# Nanobody variants against DOPA 4,5-dioxygenase

The starting design was a 121-residue nanobody modelled against a helical stretch and an adjoining loop of DOPA 4,5-dioxygenase from Burkholderiales.

Target sequence: MNATDTRTIADWHAHVYFDAVTRDAAWQLRQVIEARFASELQSGALRLGRFHERPVGPHPMWSFQLGFGAGLLTPMLAWLALNHGALDVFMHPNTGDALVDHRDSAVWIGRSHVLVLDRLIA

Starting nanobody: QVQLVESGGGMVQPGGSLRLSCAASGFTFSDYVMSWVRRAPGKGPEWVSTIIKNGNFASYADSVKGRFTISRDNAKNTLYLQMNSLKPEDTALYYCARIDLDGEWVTLGHWGQGTQVTVSS

In silico complex, binder last:
Amino acid sequence: MNATDTRTIADWHAHVYFDAVTRDAAWQLRQVIEARFASELQSGALRLGRFHERPVGPHPMWSFQLGFGAGLLTPMLAWLALNHGALDVFMHPNTGDALVDHRDSAVWIGRSHVLVLDRLIA
Amino acid sequence: QVQLVESGGGMVQPGGSLRLSCAASGFTFSDYVMSWVRRAPGKGPEWVSTIIKNGNFASYADSVKGRFTISRDNAKNTLYLQMNSLKPEDTALYYCARIDLDGEWVTLGHWGQGTQVTVSS
């Protein structure tokens, strides 16, 4: 086995999944993230994306994105593990190979979902 | 246009209290998560506290937990920071900031002019 060096990871994404039924819960969670991680948003260590009320990219549900580096992986994973409620979270590294990152390197909090991977193939 | 006007700063002895206010205009205040940020002399910005739209959740920097309380009155378009047990290291220019969406990303996009808090013996 030839292990891959984790230093190839440029950053991480976490996608909080929701739908029309769970939309209000996701909106509330987003605000709590904005408050809890406000220092990291201010410094740029955490990025928080648009609240998508439709599927975008490879995501099979509505979602919003969190982007962060290795320094926030542990606190972000721990916080989301305890606070995701009924929402499912898809996390993945970014290594430059989007297909591998989403297909093979997925981390799920809650239930997993089938991704629309053909949206990643150029 | 978005305006944020901070007030309530001043000089106070260690252990004292101050209440800061931030008057918001030019936008629907109740639609936004709001923060306090401070800048000590010769230092970069330091996040102090953030409160969500309805006021039911707030977060604080470790350095101010238990001493500072953020609140908002959405009917008056006003954000507050109650500062108790003030220490010399709390000396700073305190800014009210609105959390914005700037294109794709959430930012602290609009700031007021700041109000000076000086804690000296």

All structures and binding changes described here were computed, not measured. Residues are numbered sequentially along each chain, without an antibody numbering scheme.

The nanobody met the helical stretch mainly through its second binding loop, CDR2. Binder Ile52 and Lys53, with Val33 of CDR1, gathered around target Gln31, while binder Thr50, Phe57 and Ser59 surrounded target Ala35. Framework Trp47 rested against target Ala38 and Ser39. CDR3 ran along the target loop from Arg47 to Arg50, held by side-chain packing and backbone hydrogen bonds.

Each step was compared with the working design, the best variant up to that point.

## Step 1: p.Ile52Asn

Swapping in p.Ile52Asn left the nanobody a weaker predicted binder. In CDR2, Ile52 had laid its branched hydrocarbon against target Gln31, and with asparagine no reliable binding pose emerged. A polar amide probably replaced that packing surface poorly.

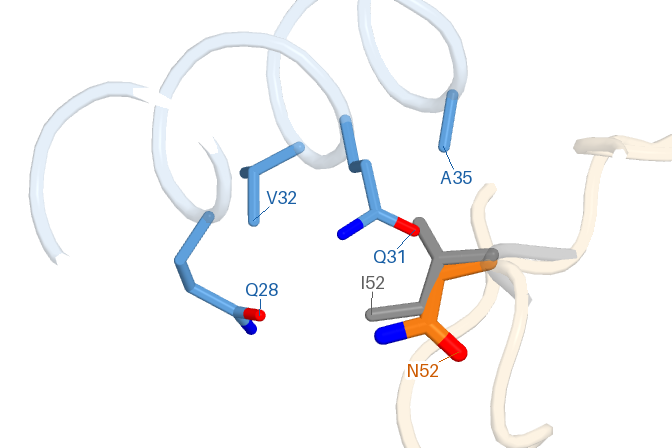
Binder p.Ile52Asn overlaid on the earlier pose, with the old side chain gray, the new one orange, and target Gln28, Gln31, Val32 and Ala35 blue. In every panel, a dashed line is a polar contact in that particular model; the description keeps to bonds found in a majority of the models.

## Step 2: p.Ile52Tyr

Compared with the working design, p.Ile52Tyr was computed to be negative for binding. The isoleucine contact with target Gln31 gave way to an uncertain placement of the nanobody. Tyrosine offered ample nonpolar surface, but its long, flat side chain may have been the wrong shape beside the helix.

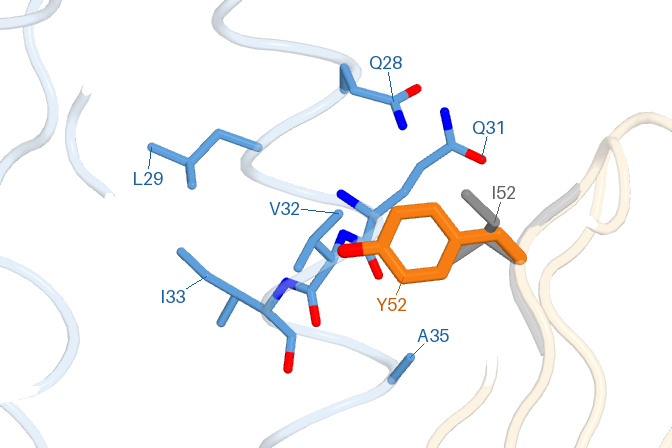
Binder p.Ile52Tyr overlaid on the earlier pose, near target Gln28, Gln31, Val32 and Ala35.

## Step 3: p.Asn54Phe/p.Glu104Trp

Against the target, p.Asn54Phe/p.Glu104Trp made for a worse predicted binder. Asn54 in CDR2 had only grazed target Gln28, whereas Glu104 in CDR3 had leaned on target Arg50 and shared a backbone hydrogen bond with it. The variant could not be placed reliably. Added aromatic bulk may have disturbed either loop, but the effects could not be separated.

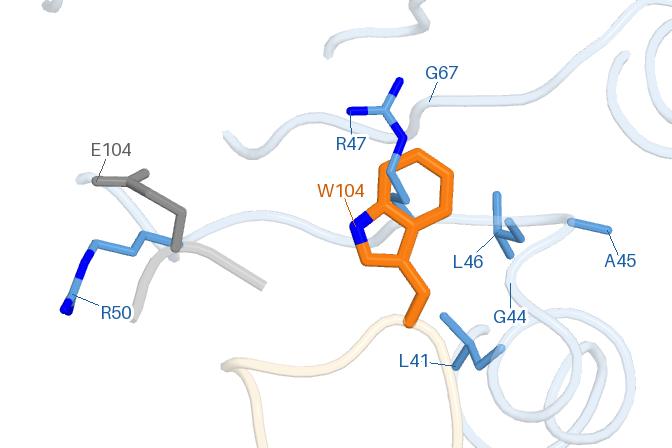
Binder p.Glu104Trp overlaid on the earlier pose, with target residues including Leu46, Arg47 and Arg50.

## Step 4: p.Ile52Gln

Introducing p.Ile52Gln weakened predicted binding, so the starting design still stood. No dependable pose showed whether glutamine retained the contact with target Gln31. Alongside asparagine and tyrosine, it suggested that this position suited a compact, nonpolar side chain.

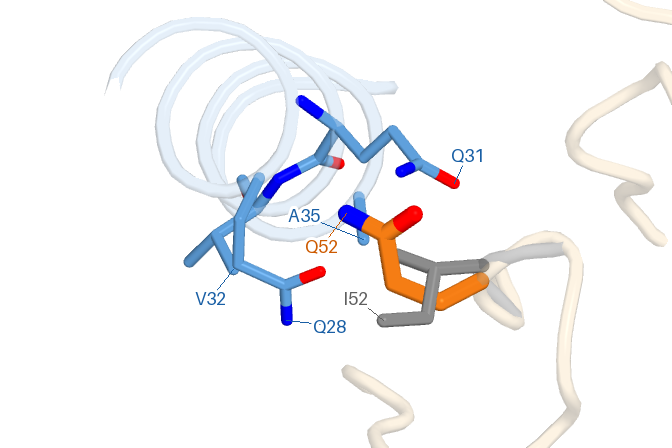
Binder p.Ile52Gln overlaid on the earlier pose, beside target Gln28, Gln31, Val32 and Ala35.

## Step 5: p.Phe57Tyr

The computed outcome of p.Phe57Tyr was strongly positive for binding, and the mutation entered the working design. Both rings at this CDR2 position lay against target Val32 and Ala35. Tyrosine preserved that packing while adding a hydroxyl, which might suit a partly exposed ring edge, but the unchanged contacts did not explain so large a gain.

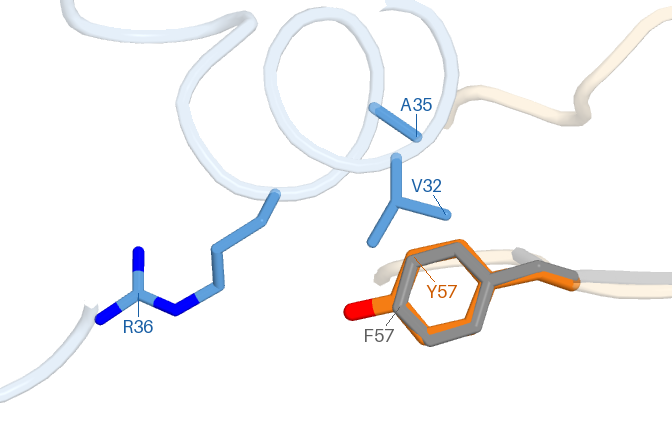
Binder p.Phe57Tyr beside target Val32, Ala35 and Arg36.

## Step 6: p.Leu101Glu/p.Trp105Tyr

The CDR3 pair p.Leu101Glu/p.Trp105Tyr made for a better predicted binder, and both mutations were carried forward. Binder Leu101 had rested on target Arg50. Glutamate instead lay against target Trp27 and formed a salt bridge with Arg30, although it also approached the target's negatively charged Glu34.

At binder position 105, the smaller ring kept contact with target Arg47 and Gly49 but gave up Leu48. The backbone hydrogen bonds from binder Gly103 and Glu104 to target Arg50 also disappeared. The salt bridge may have outweighed these losses, though neither mutation was tested alone.

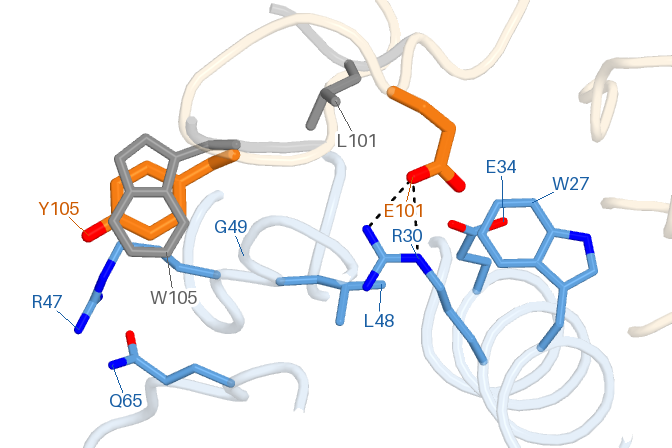
Binder p.Leu101Glu/p.Trp105Tyr with target residues including Trp27, Arg30, Glu34, Arg47 and Gly49.

## Step 7: p.Lys53Ala

Swapping in p.Lys53Ala left the nanobody a far stronger predicted binder, and the mutation was kept. The CDR2 lysine had pressed against target Trp27 and Gln31. Alanine lost that packing but retained the hydrogen bond to Gln31, which came from the binder's backbone. A small side chain may have relieved crowding or avoided the cost of immobilizing a flexible lysine.

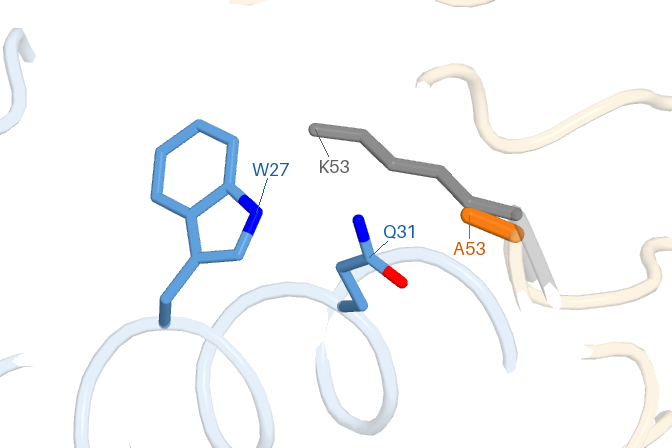
Binder p.Lys53Ala beside target Trp27 and Gln31.

## Step 8: p.Tyr57Met/p.Tyr105Asp

Relative to the working design, p.Tyr57Met/p.Tyr105Asp was computed to be strongly negative for binding and was discarded. The nanobody adopted a different pose. Its Met57 found no stable contact, where tyrosine had covered target Val32 and Ala35. Its Asp105 traded target Arg47 and Gly49 for packing and a salt bridge with Arg50. That charge pair apparently could not offset the loss of both rings, whose separate contributions remained unresolved.

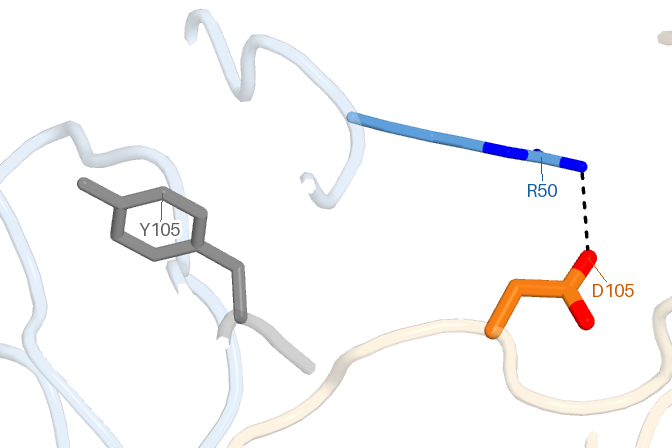
Binder p.Tyr105Asp near target Arg50, with the earlier binder overlaid on the new pose.

## Step 9: p.Asp31Ser/p.Glu104Tyr

Against the target, p.Asp31Ser/p.Glu104Tyr made for a far worse predicted binder, and neither mutation was kept. Binder position 31, in CDR1, only brushed target Gln31 before and after. Binder Glu104 had by now merely skimmed the target loop. Tyrosine there settled against target Arg50, while neighbouring binder Tyr105 lost its contact with target Gly49. The new ring may have shifted CDR3, although removing two negative charges could also have mattered.

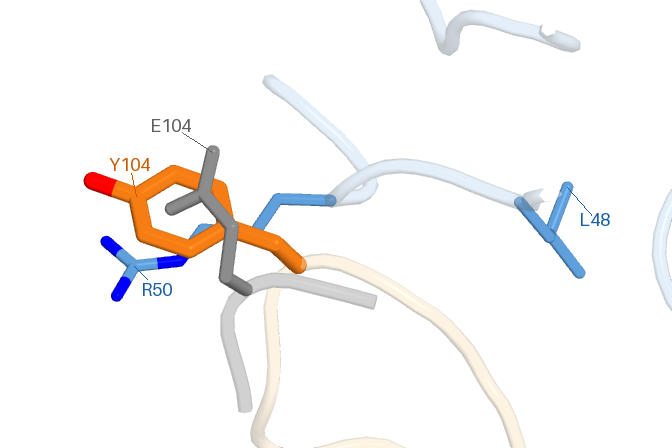
Binder p.Glu104Tyr beside target Leu48 and Arg50.

## Step 10: p.Ala53His

Substituting p.Ala53His left a far weaker predicted binder, so alanine stayed. Its backbone had hydrogen-bonded to target Gln31, whereas the histidine variant had no trustworthy pose. With both lysine and histidine faring much worse than alanine, limited room was a plausible explanation.

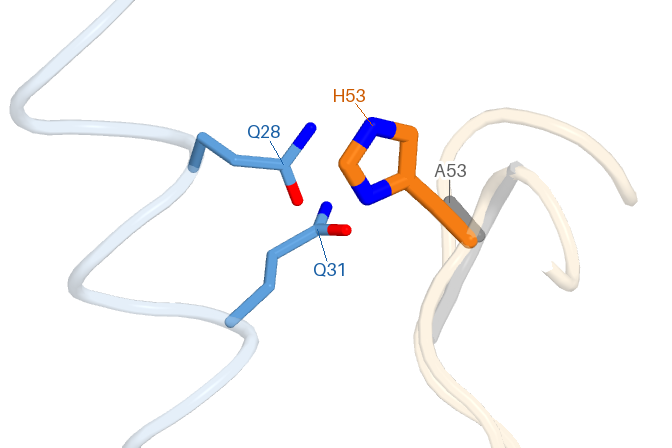
Binder p.Ala53His overlaid on the earlier pose, near target Gln28 and Gln31.

## Step 11: p.Asp102Glu

The computed outcome of p.Asp102Glu was essentially flat for binding, and the working design retained aspartate. Either acid at this CDR3 position made only glancing contact with target Arg50. An extra methylene, with the charge preserved, probably mattered little at the fringe of the interface.

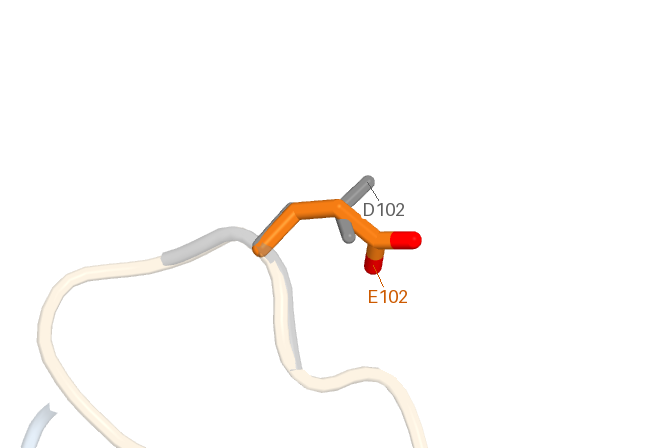
Binder p.Asp102Glu, with no target residue close enough to be drawn.

## Step 12: p.Val33Gln

The mutation p.Val33Gln made for a much worse predicted binder and was set aside. Val33 in CDR1 had nestled against target Gln31, and the variant lacked a well-defined pose. A longer, polar side chain may have fitted poorly where a short hydrophobic one had sat.

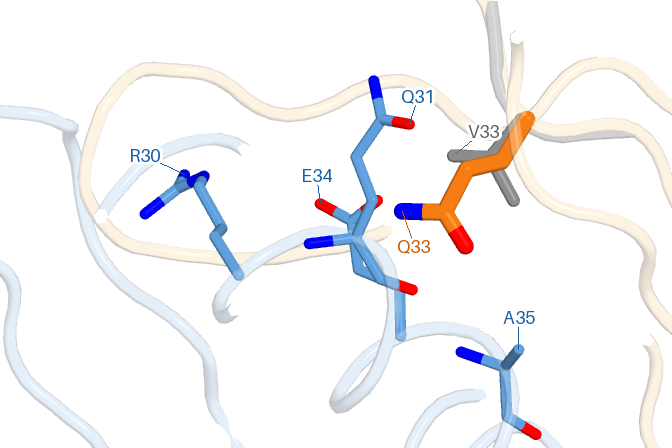
Binder p.Val33Gln overlaid on the earlier pose, near target Arg30, Gln31, Glu34 and Ala35.

## Step 13: p.Gly103Glu

Swapping in p.Gly103Glu greatly weakened predicted binding, and glycine was retained. Both residues scarcely reached target Arg50, and no salt bridge appeared, so the contacts did not explain the loss. Glycine can adopt backbone angles that other residues resist, and CDR3 may have needed that freedom.

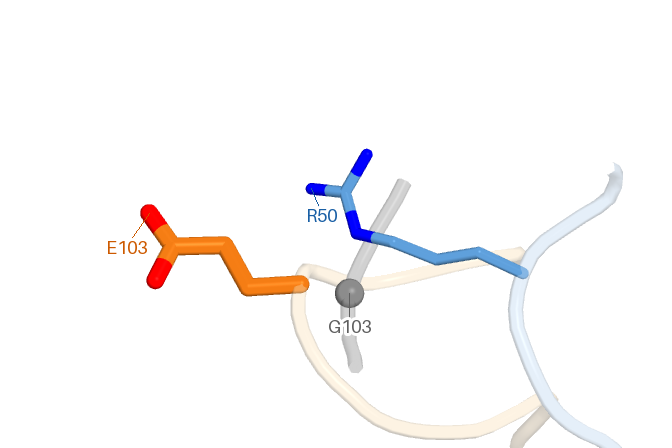
Binder p.Gly103Glu near target Arg50.

## Step 14: p.Tyr105Leu

Compared with the working design, p.Tyr105Leu was computed to be strongly negative for binding and was dropped. Binder Tyr105 had lain across target Arg47 and Gly49, but with leucine the nanobody's placement became uncertain. A flat ring, as in tyrosine or tryptophan, probably covered the arginine and the exposed glycine backbone better than a branched chain could.

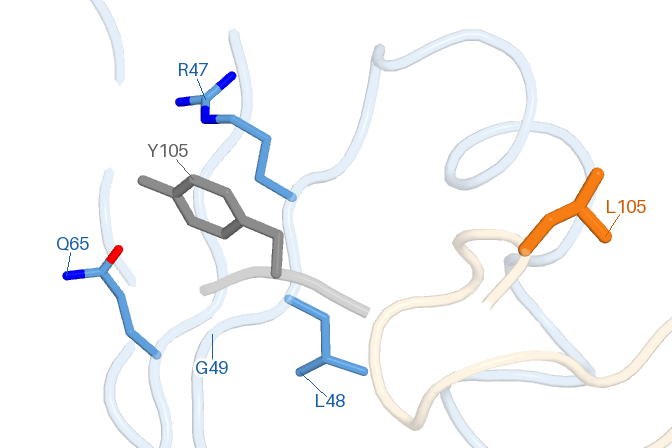
Binder p.Tyr105Leu overlaid on the earlier pose, near target Arg47, Leu48, Gly49 and Gln65.

## Step 15: p.Tyr57Leu

Against the target, p.Tyr57Leu made for a far worse predicted binder, so tyrosine remained. Its ring had covered target Val32 and Ala35, while leucine yielded no convincing pose. Hydrophobicity alone seemed insufficient, and the earlier comparison with phenylalanine suggested that the hydroxyl mattered as well as the ring.

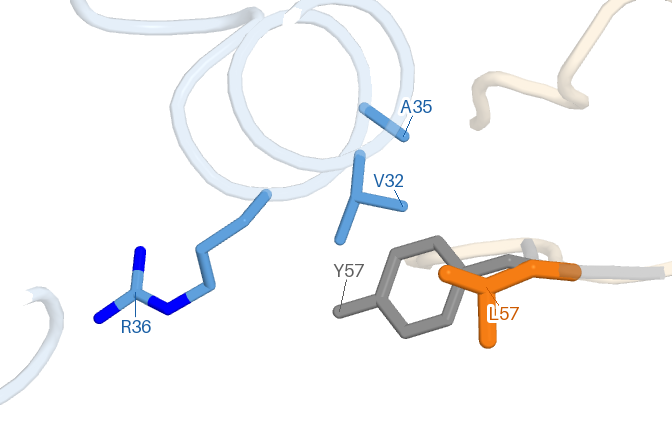
Binder p.Tyr57Leu beside target Val32, Ala35 and Arg36.

## The resulting design: p.Lys53Ala/p.Phe57Tyr/p.Leu101Glu/p.Trp105Tyr

The best design overall combined steps 5, 6 and 7. It had a confidently modelled interface and was predicted to bind far better than the start.

Final nanobody: QVQLVESGGGMVQPGGSLRLSCAASGFTFSDYVMSWVRRAPGKGPEWVSTIIANGNYASYADSVKGRFTISRDNAKNTLYLQMNSLKPEDTALYYCARIDEDGEYVTLGHWGQGTQVTVSS

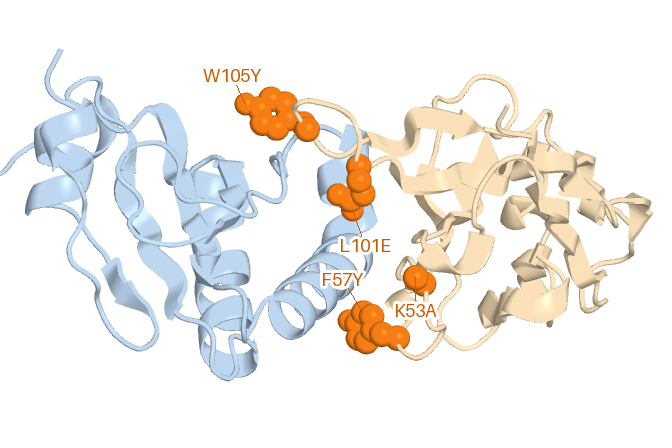
The whole final complex, with the target pale blue, the binder pale orange and side chains that differ from the start shown as orange spheres.

## What the predictions favored

Along the target helix, the predictions favored compact, nonpolar binder residues around target Gln31: Val33, Ile52 and a small Ala53 that kept its backbone hydrogen bond. Binder Tyr57 was preferred over target Val32 and Ala35. Binder Trp47, Thr50 and Ser59 also supported this face, although they were never varied.

In CDR3, the favored arrangement paired an acidic Glu101 near target Arg30 with an aromatic Tyr105 over target Arg47 and Gly49, a benefit seen only jointly. Binder Val106, also unvaried, shared a backbone hydrogen bond with target Leu48. Binder position 102 accepted either acid, while 103 did much better as glycine than as glutamate.

The changes to avoid in the binder were polar or bulky replacements at 33 and 52, large side chains at 53, and loss of the ring at 57 or 105. Aromatic residues at 104 also warranted caution, though they were tried only alongside other mutations.